How does a nanobody grip a surface made largely of greasy side chains while also satisfying the polar groups among them? That is the problem posed by this site on the hydrogenase assembly protein HypC, which spans strands, loops and a helical stretch.

The target sequence: MCLGIPAKIIEVDRENGVAVVDVFGNKAEVDITLVEDVEPGDYVMVHAGAAIAKVDEEQWKESFEMWKQVLEAVNREYERLYGNQSEA

The starting nanobody: QVQLQESGGGLVQAGGSLRLSCAASGSNFSDNIHGWYRQAPGKQRELLASIINSILTMYADSVKDRFTISRDNAKNTVYLQINSLKPEDTAVYYCNSVVIPSPSDLEFYWGQGTQVTVSS

In silico complex, binder last:
Amino acid sequence: MCLGIPAKIIEVDRENGVAVVDVFGNKAEVDITLVEDVEPGDYVMVHAGAAIAKVDEEQWKESFEMWKQVLEAVNREYERLYGNQSEA
Amino acid sequence: QVQLQESGGGLVQAGGSLRLSCAASGSNFSDNIHGWYRQAPGKQRELLASIINSILTMYADSVKDRFTISRDNAKNTVYLQINSLKPEDTAVYYCNSVVIPSPSDLEFYWGQGTQVTVSS
């Protein structure tokens, strides 16, 4: 199954077919040749370094919350395996 | 159903560098979360770096200016470049993959580790 990560377009380089996106507060460059007419501020789903879909803000927020839970679960599993360092 | 094999460890002098490799098989490599951890004798295993979807990398503060995680999807391999090594970096280094069948159903897979020993 293809699992996209939610990102927001910051700037677009149409000549080279790429865009700079924000993903969880980090900047990354993604291939935009699979989506049409992206603009700064657009919400996209990214898979394997490429934007694969434009999404609306509600869909983006739902995906963002899902990924936040995934990342928190990964951190919890690390703490569970190696001894609850700072948690009650 | 993910198998991970680390390589590239060894003995190195302080100030030196190594590139660790983690070959993955039996997985949807590009969809997984990949990470590197280490465990020194008498210490707890610690997360060093994670890479998600080829574009999101995260690092522990203790290593962020010296270590770089990357991946090669064509070879199903994750790398950790470890620079400016110190004796305190001596540990067994483990790679990890997290498979995400659903947001609430994570599967964690580990390699067997590769030893890095940094001499003064």

All structures and binding effects here come from computation, not experiment. Numbering runs sequentially along each chain, with no antibody scheme.

At the outset, the binder's CDR1 reaches target H47, and CDR2 lies against the strands around target V23 and V46. CDR3 follows the helical surface from target M66 to E77, while the framework meets target Y78 and Y82. Each round mutates the incumbent, the best design so far.

## Round 1: D31I+L106H

Is predicted binding lower or higher after D31I+L106H? Lower, so the starting design stays.

In CDR1, D31 hydrogen-bonds to target H47, which isoleucine's side chain cannot do. In CDR3, histidine puts a polar ring where L106 rests on target V70. Either mismatch could matter, but the variant has no reliable pose to inspect.

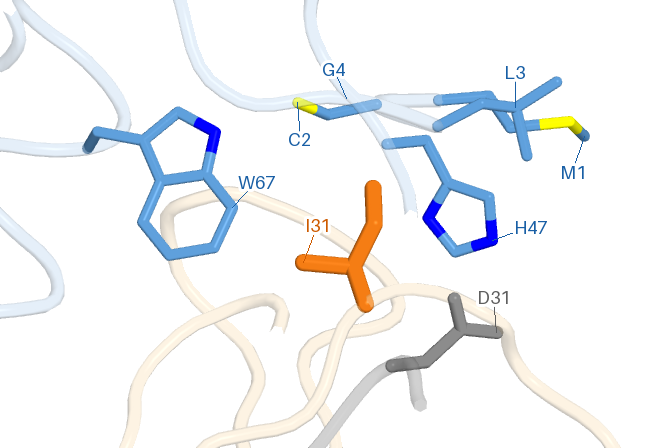
D31I near target L3 and H47, with the old side chain gray, the new one orange and target residues blue. In every panel, a dashed line is a polar contact in that particular model; a bond that most other predictions lack is treated as absent in the text.

## Round 2: S30L+M58K

Which is predicted to bind more strongly, S30L+M58K or the incumbent? The variant, and both mutations carry forward.

Serine 30 in CDR1 only grazes target H47, whereas leucine packs against it, and neighboring D31 now leans on target L3. In CDR2, M58 brushes target L71 and lysine finds no lasting partner. Better cover for the histidine ring may explain the gain, though neither mutation is tested alone.

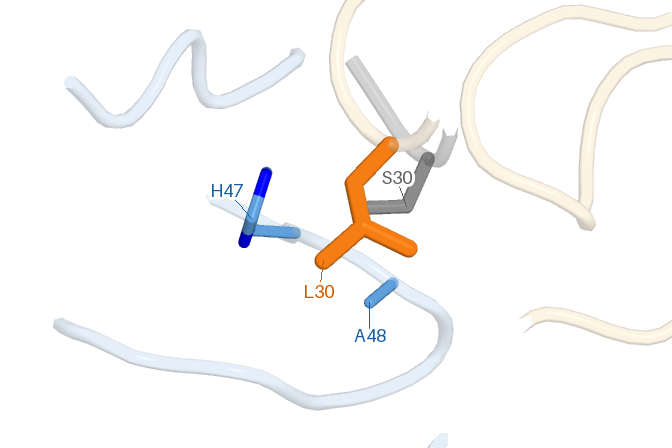
S30L beside target H47 and A48.

## Round 3: N96P+P103S

What is the expected outcome of N96P+P103S? Binding is likely impaired, and the pair is dropped.

Both sit in CDR3, where N96 skims target Y78 and P103 rests on target M66 and V70. Proline at 96 removes a backbone NH, while serine at 103 gives up nonpolar surface and rigidity. With no dependable pose, the cause stays open.

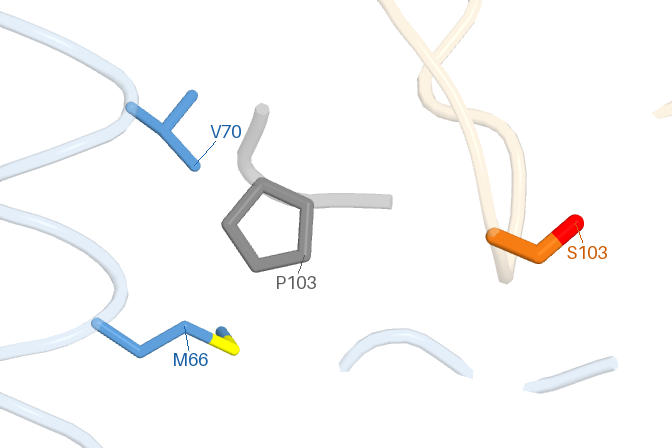
P103S by target M66 and V70, with the variant laid onto the earlier design's pose.

## Round 4: I55V

Is I55V worth synthesizing for tighter binding? Probably not; predicted binding looks unchanged, and the incumbent holds.

This CDR2 isoleucine nestles among target V23, A28, V30 and V46. Valine, one carbon shorter, loses V30 but keeps the rest, suggesting that the extra reach adds little.

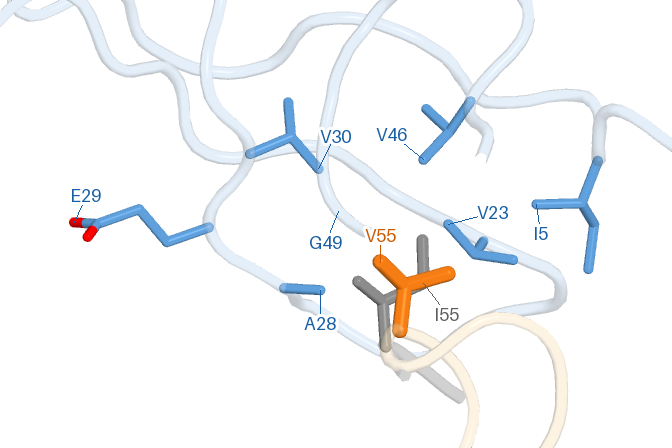
I55V among target V23, A28, V30 and V46.

## Round 5: N96K+F108I

How does N96K+F108I fare? Predicted binding is severely impaired, and neither mutation is kept.

In CDR3, F108 spreads its ring across target V74, E77 and Y78. Isoleucine lacks that flat face, and lysine brings a long, charged chain to position 96, at the edge of target Y78. Both are plausible costs, but no trustworthy pose emerges.

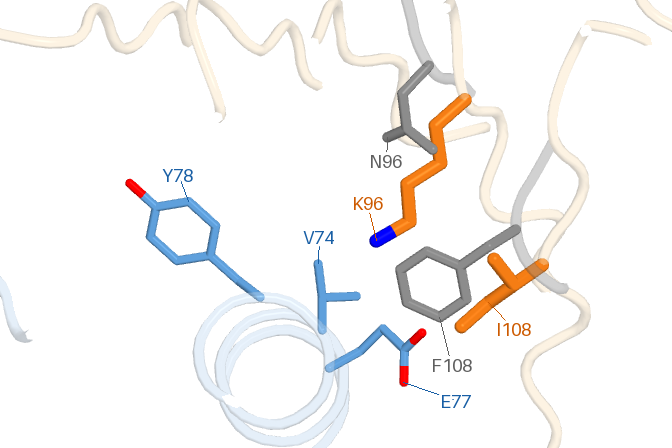
F108I and N96K near target V74, E77 and Y78.

## Round 6: P103V

If the binder carried P103V, would it bind more strongly? No, binding is predicted to stay about the same, so proline remains.

Valine keeps this CDR3 position against target M66 and V70 and adds Q69. Another small nonpolar side chain apparently serves as well as proline's ring.

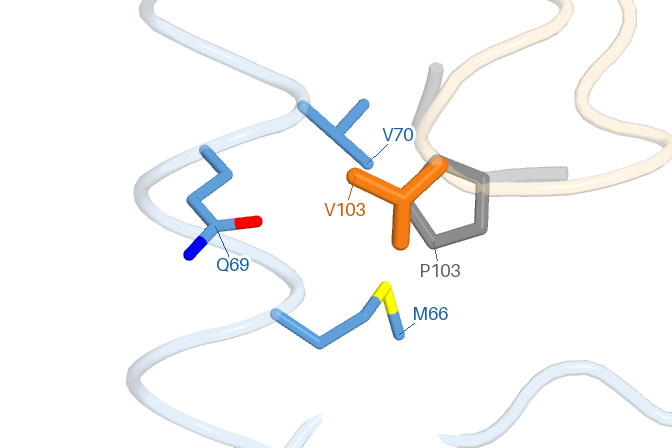
P103V against target M66, Q69 and V70.

## Round 7: I100N+F108L

Does I100N+F108L lower or raise computed binding? It lowers it, and the incumbent stands.

In CDR3, I100 bridges target L3, W67 and V70, a greasy patch that should suit asparagine's amide poorly. Leucine removes the aromatic ring that lies on target V74, E77 and Y78. The variant's placement is uncertain, and the two effects cannot be separated.

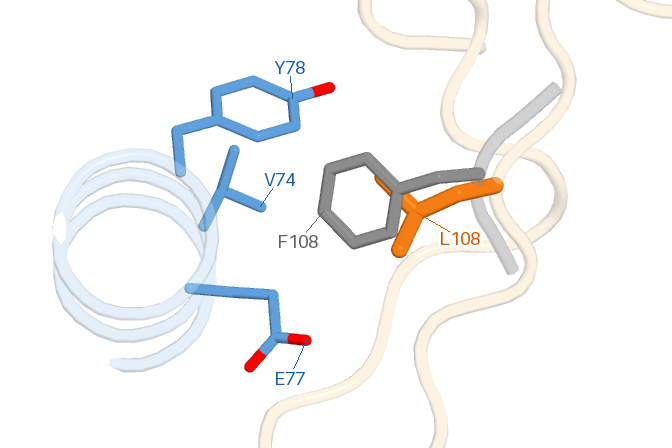
F108L near target V74, E77 and Y78.

## Round 8: N53S+P101L

Between N53S+P101L and the incumbent, which is modelled as the stronger binder? The variant, which takes over.

In CDR2, N53 touches target I5 and H47 and hydrogen-bonds to the backbone of V46 and A48. Serine gives up H47, keeps those bonds and adds a backbone-to-backbone bond with target G49. Its smaller size may let the chains draw closer. CDR3 position 101 has no persistent contact either way, though leucine could contribute through loop shape.

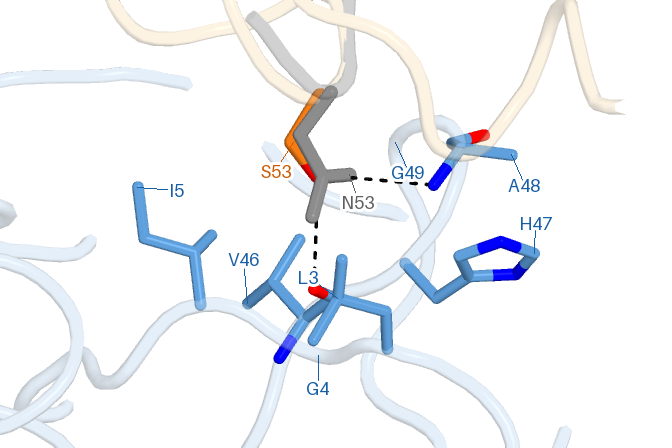
N53S beside target I5, V46, H47, A48 and G49.

## Round 9: I52F+I55V

What should we expect from I52F+I55V? Binding is likely weaker, so both are set aside.

In CDR2, I52 packs against target W67 and L71; phenylalanine keeps W67 but trades L71 for I5. Valine 55 loses target V30 and V46, and the binder's S53 loses its bond to the V46 backbone. Since I55V alone was neutral in an earlier design, the bulky ring is the likelier cause.

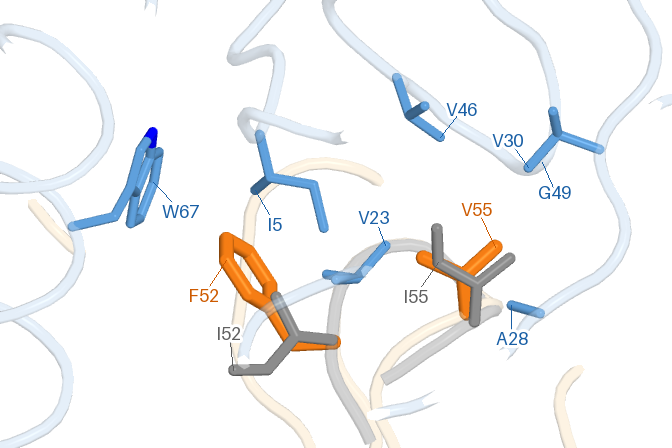
I55V and I52F with target I5, V23, A28, V46 and W67.

## Round 10: L30H+S53W

Is L30H+S53W worth making for a tighter grip? No, it is predicted to bind far worse and is discarded.

Histidine 30 still packs against target H47, as leucine did. Tryptophan 53 touches target I5 and W67, but serine's hydrogen bonds to the backbone of target V46, A48 and G49 all vanish. A large ring probably crowds this close approach, although L30H may share the cost.

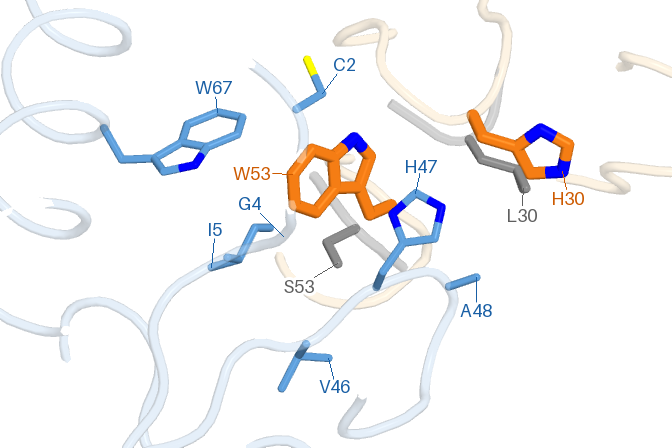
S53W and L30H near target I5, H47, A48 and W67.

## Round 11: S54D+I55V

How does S54D+I55V turn out? Predicted binding improves, making this the new incumbent.

In CDR2, aspartate 54 rests on target A48 just as serine did. Valine 55 again gives up target V30, but now its backbone hydrogen-bonds to target N26. Given valine's earlier neutral result, aspartate may help set the turn's shape, but it is never tested alone.

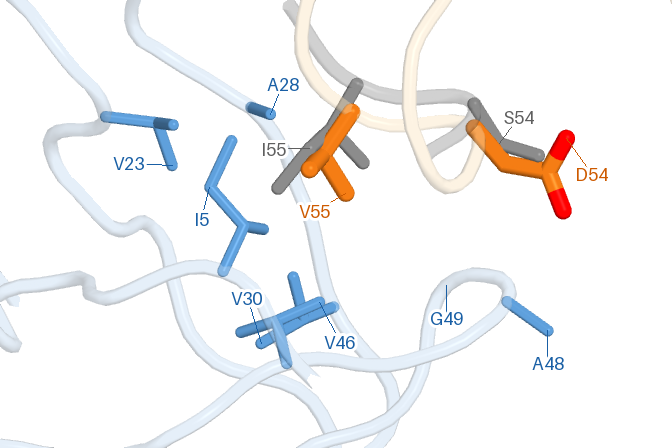
I55V and S54D by target V23, A28, V46 and A48.

## Round 12: D54V+V55L

Would D54V+V55L strengthen binding? No, it is predicted to weaken it greatly, and the incumbent stays.

Leucine 55 reaches target V30 but loses the backbone bond to N26, and valine 54 leaves target A48. The binder's S53 also loses its bonds to target A48 and G49, and D31 its bond to target H47. The turn seems to shift, trading several polar anchors for a little more packing.

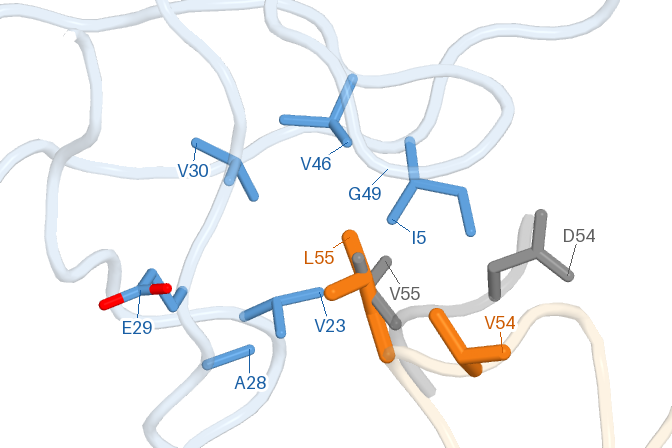
V55L and D54V near target V23, A28, V30 and V46.

## Round 13: P103R+F108Y

Is expected binding lower or higher with P103R+F108Y? Neither; it is essentially the same, and the pair is not adopted.

Arginine 103 keeps proline's contact with target M66 and adds a hydrogen bond to Q69. Tyrosine 108 covers target V74 and E77, as phenylalanine did. The mutations could both be neutral, or they could cancel.

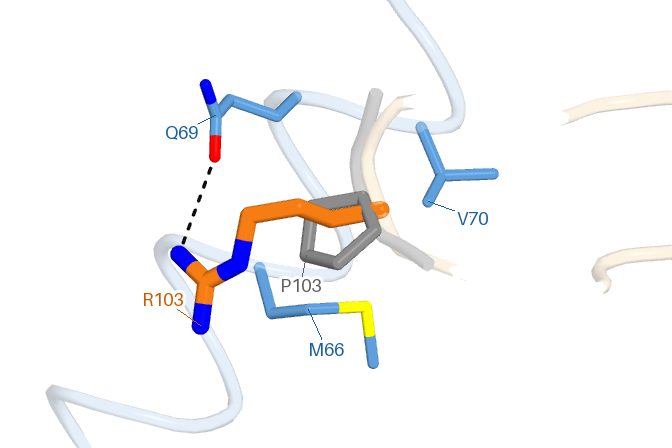
P103R beside target M66, Q69 and V70.

## Round 14: F108Y

Which ranks higher in predicted binding, F108Y alone or the incumbent? The variant appears stronger, and tyrosine is kept.

The ring stays on target E77 but no longer packs against V74. A hydroxyl may suit the glutamate's polar surroundings, yet no new hydrogen bond appears, so the contacts leave the gain unexplained. By inference, P103R offset this benefit in the previous round.

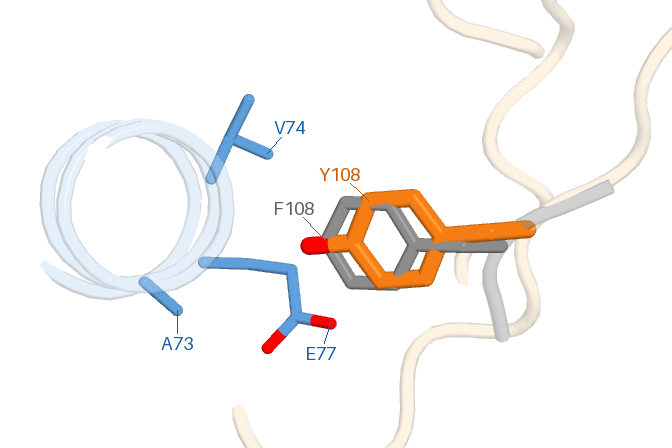
F108Y beside target A73, V74 and E77.

## Round 15: L56F+S104H

What is the forecast for L56F+S104H? Binding is likely reduced, so the incumbent remains.

In CDR2, L56 fits among target I5, V23, F24 and N26, and phenylalanine keeps all but I5. In CDR3, S104 has no regular partner; histidine just brushes target Q69, which the binder's P103 stops touching. Leucine may fit the hollow better, but contacts are also gained elsewhere and the cause is unclear.

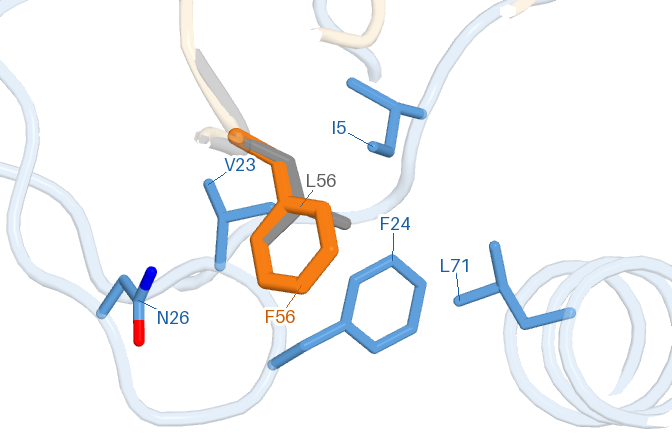
L56F among target I5, V23, F24 and N26.

## Round 16: K58E

Does K58E merit synthesis if the goal is tighter binding? No, the prediction is that it binds worse, and lysine stays.

Lysine at this CDR2 position has no stable contact, while glutamate hydrogen-bonds to target N26, so the local contacts do not explain the loss. HypC is acidic overall, and reversing a positive charge may add repulsion that outweighs the new bond.

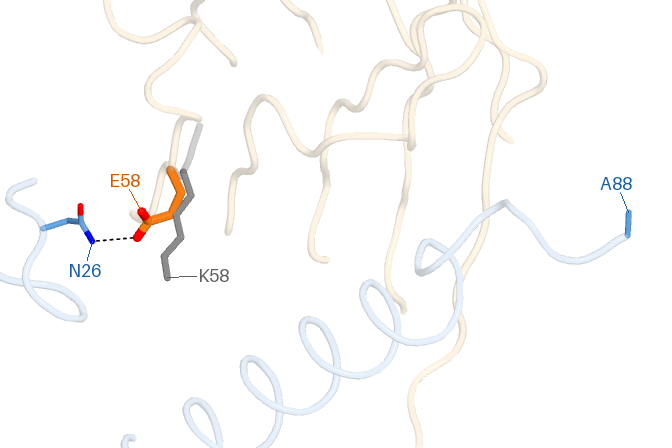
K58E with target N26 and A88.

## Round 17: D31G+S53F

How would we characterise D31G+S53F? Predicted binding is heavily impaired, and both mutations are rejected.

By now D31 packs against target C2 and L3 and hydrogen-bonds to H47 and the L3 backbone. Glycine removes that side chain entirely. Phenylalanine puts a large ring where S53 bonds to the backbone of target A48 and G49. No credible pose results, plausibly because both anchors are disturbed.

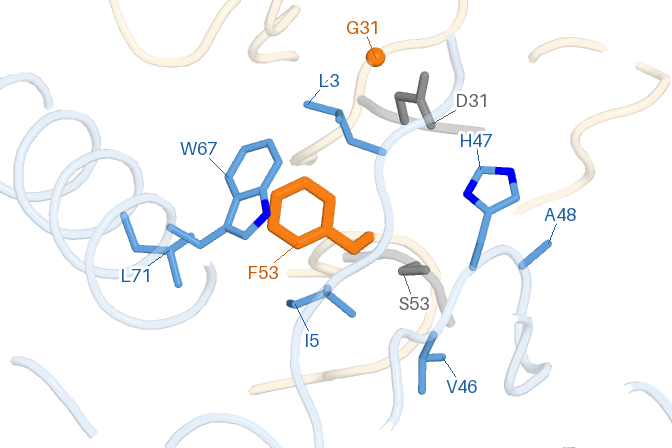
S53F and D31G near target L3, H47, A48 and W67.

## What HypC asks of a binder

The best design is the one from round 14, carrying S30L+N53S+S54D+I55V+M58K+P101L+F108Y. It has a confidently modelled interface and is predicted to bind far better than the start.

Its sequence: QVQLQESGGGLVQAGGSLRLSCAASGSNFLDNIHGWYRQAPGKQRELLASIISDVLTKYADSVKDRFTISRDNAKNTVYLQINSLKPEDTAVYYCNSVVILSPSDLEYYWGQGTQVTVSS

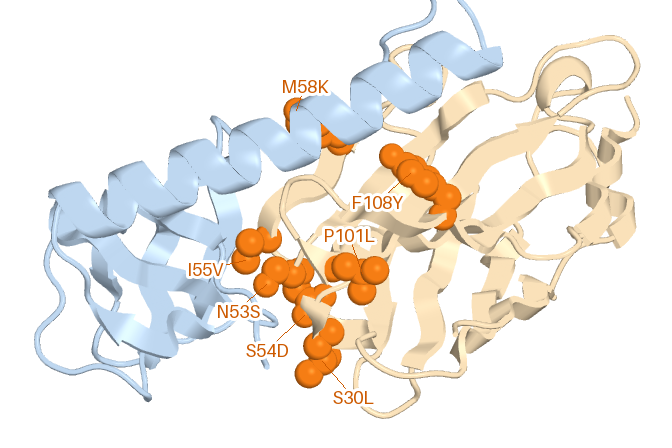
The final complex, with the target pale blue, the binder pale orange and side chains that differ from the start as orange spheres.

The predictions favor polar anchors surrounded by modestly sized hydrophobic side chains, though many preferences rest on paired mutations. In CDR1, that means leucine 30 against target H47 and aspartate 31 bonding to H47 and the L3 backbone. In CDR2, it means a small serine 53 against the backbone of target A48 and G49, with aspartate 54 alongside. Aliphatic residues supply the packing: I52 on target W67, V55 on target V23, A28 and V46, and L56 by target I5 and F24.

Along the helical surface, the favored designs keep I100 on target L3, W67 and V70, proline or valine at 103, and an aromatic ring at 108, preferably tyrosine, against target E77. Framework residues Y37, Q44, R45 and L47 cover target Y78 and Y82, although none was varied.

The predictions discourage bulky rings at binder positions 52, 53 and 56, loss of aspartate 31 or 54, aliphatic replacements at 108 and glutamate at 58. They favor extra contacts only where the existing anchors survive.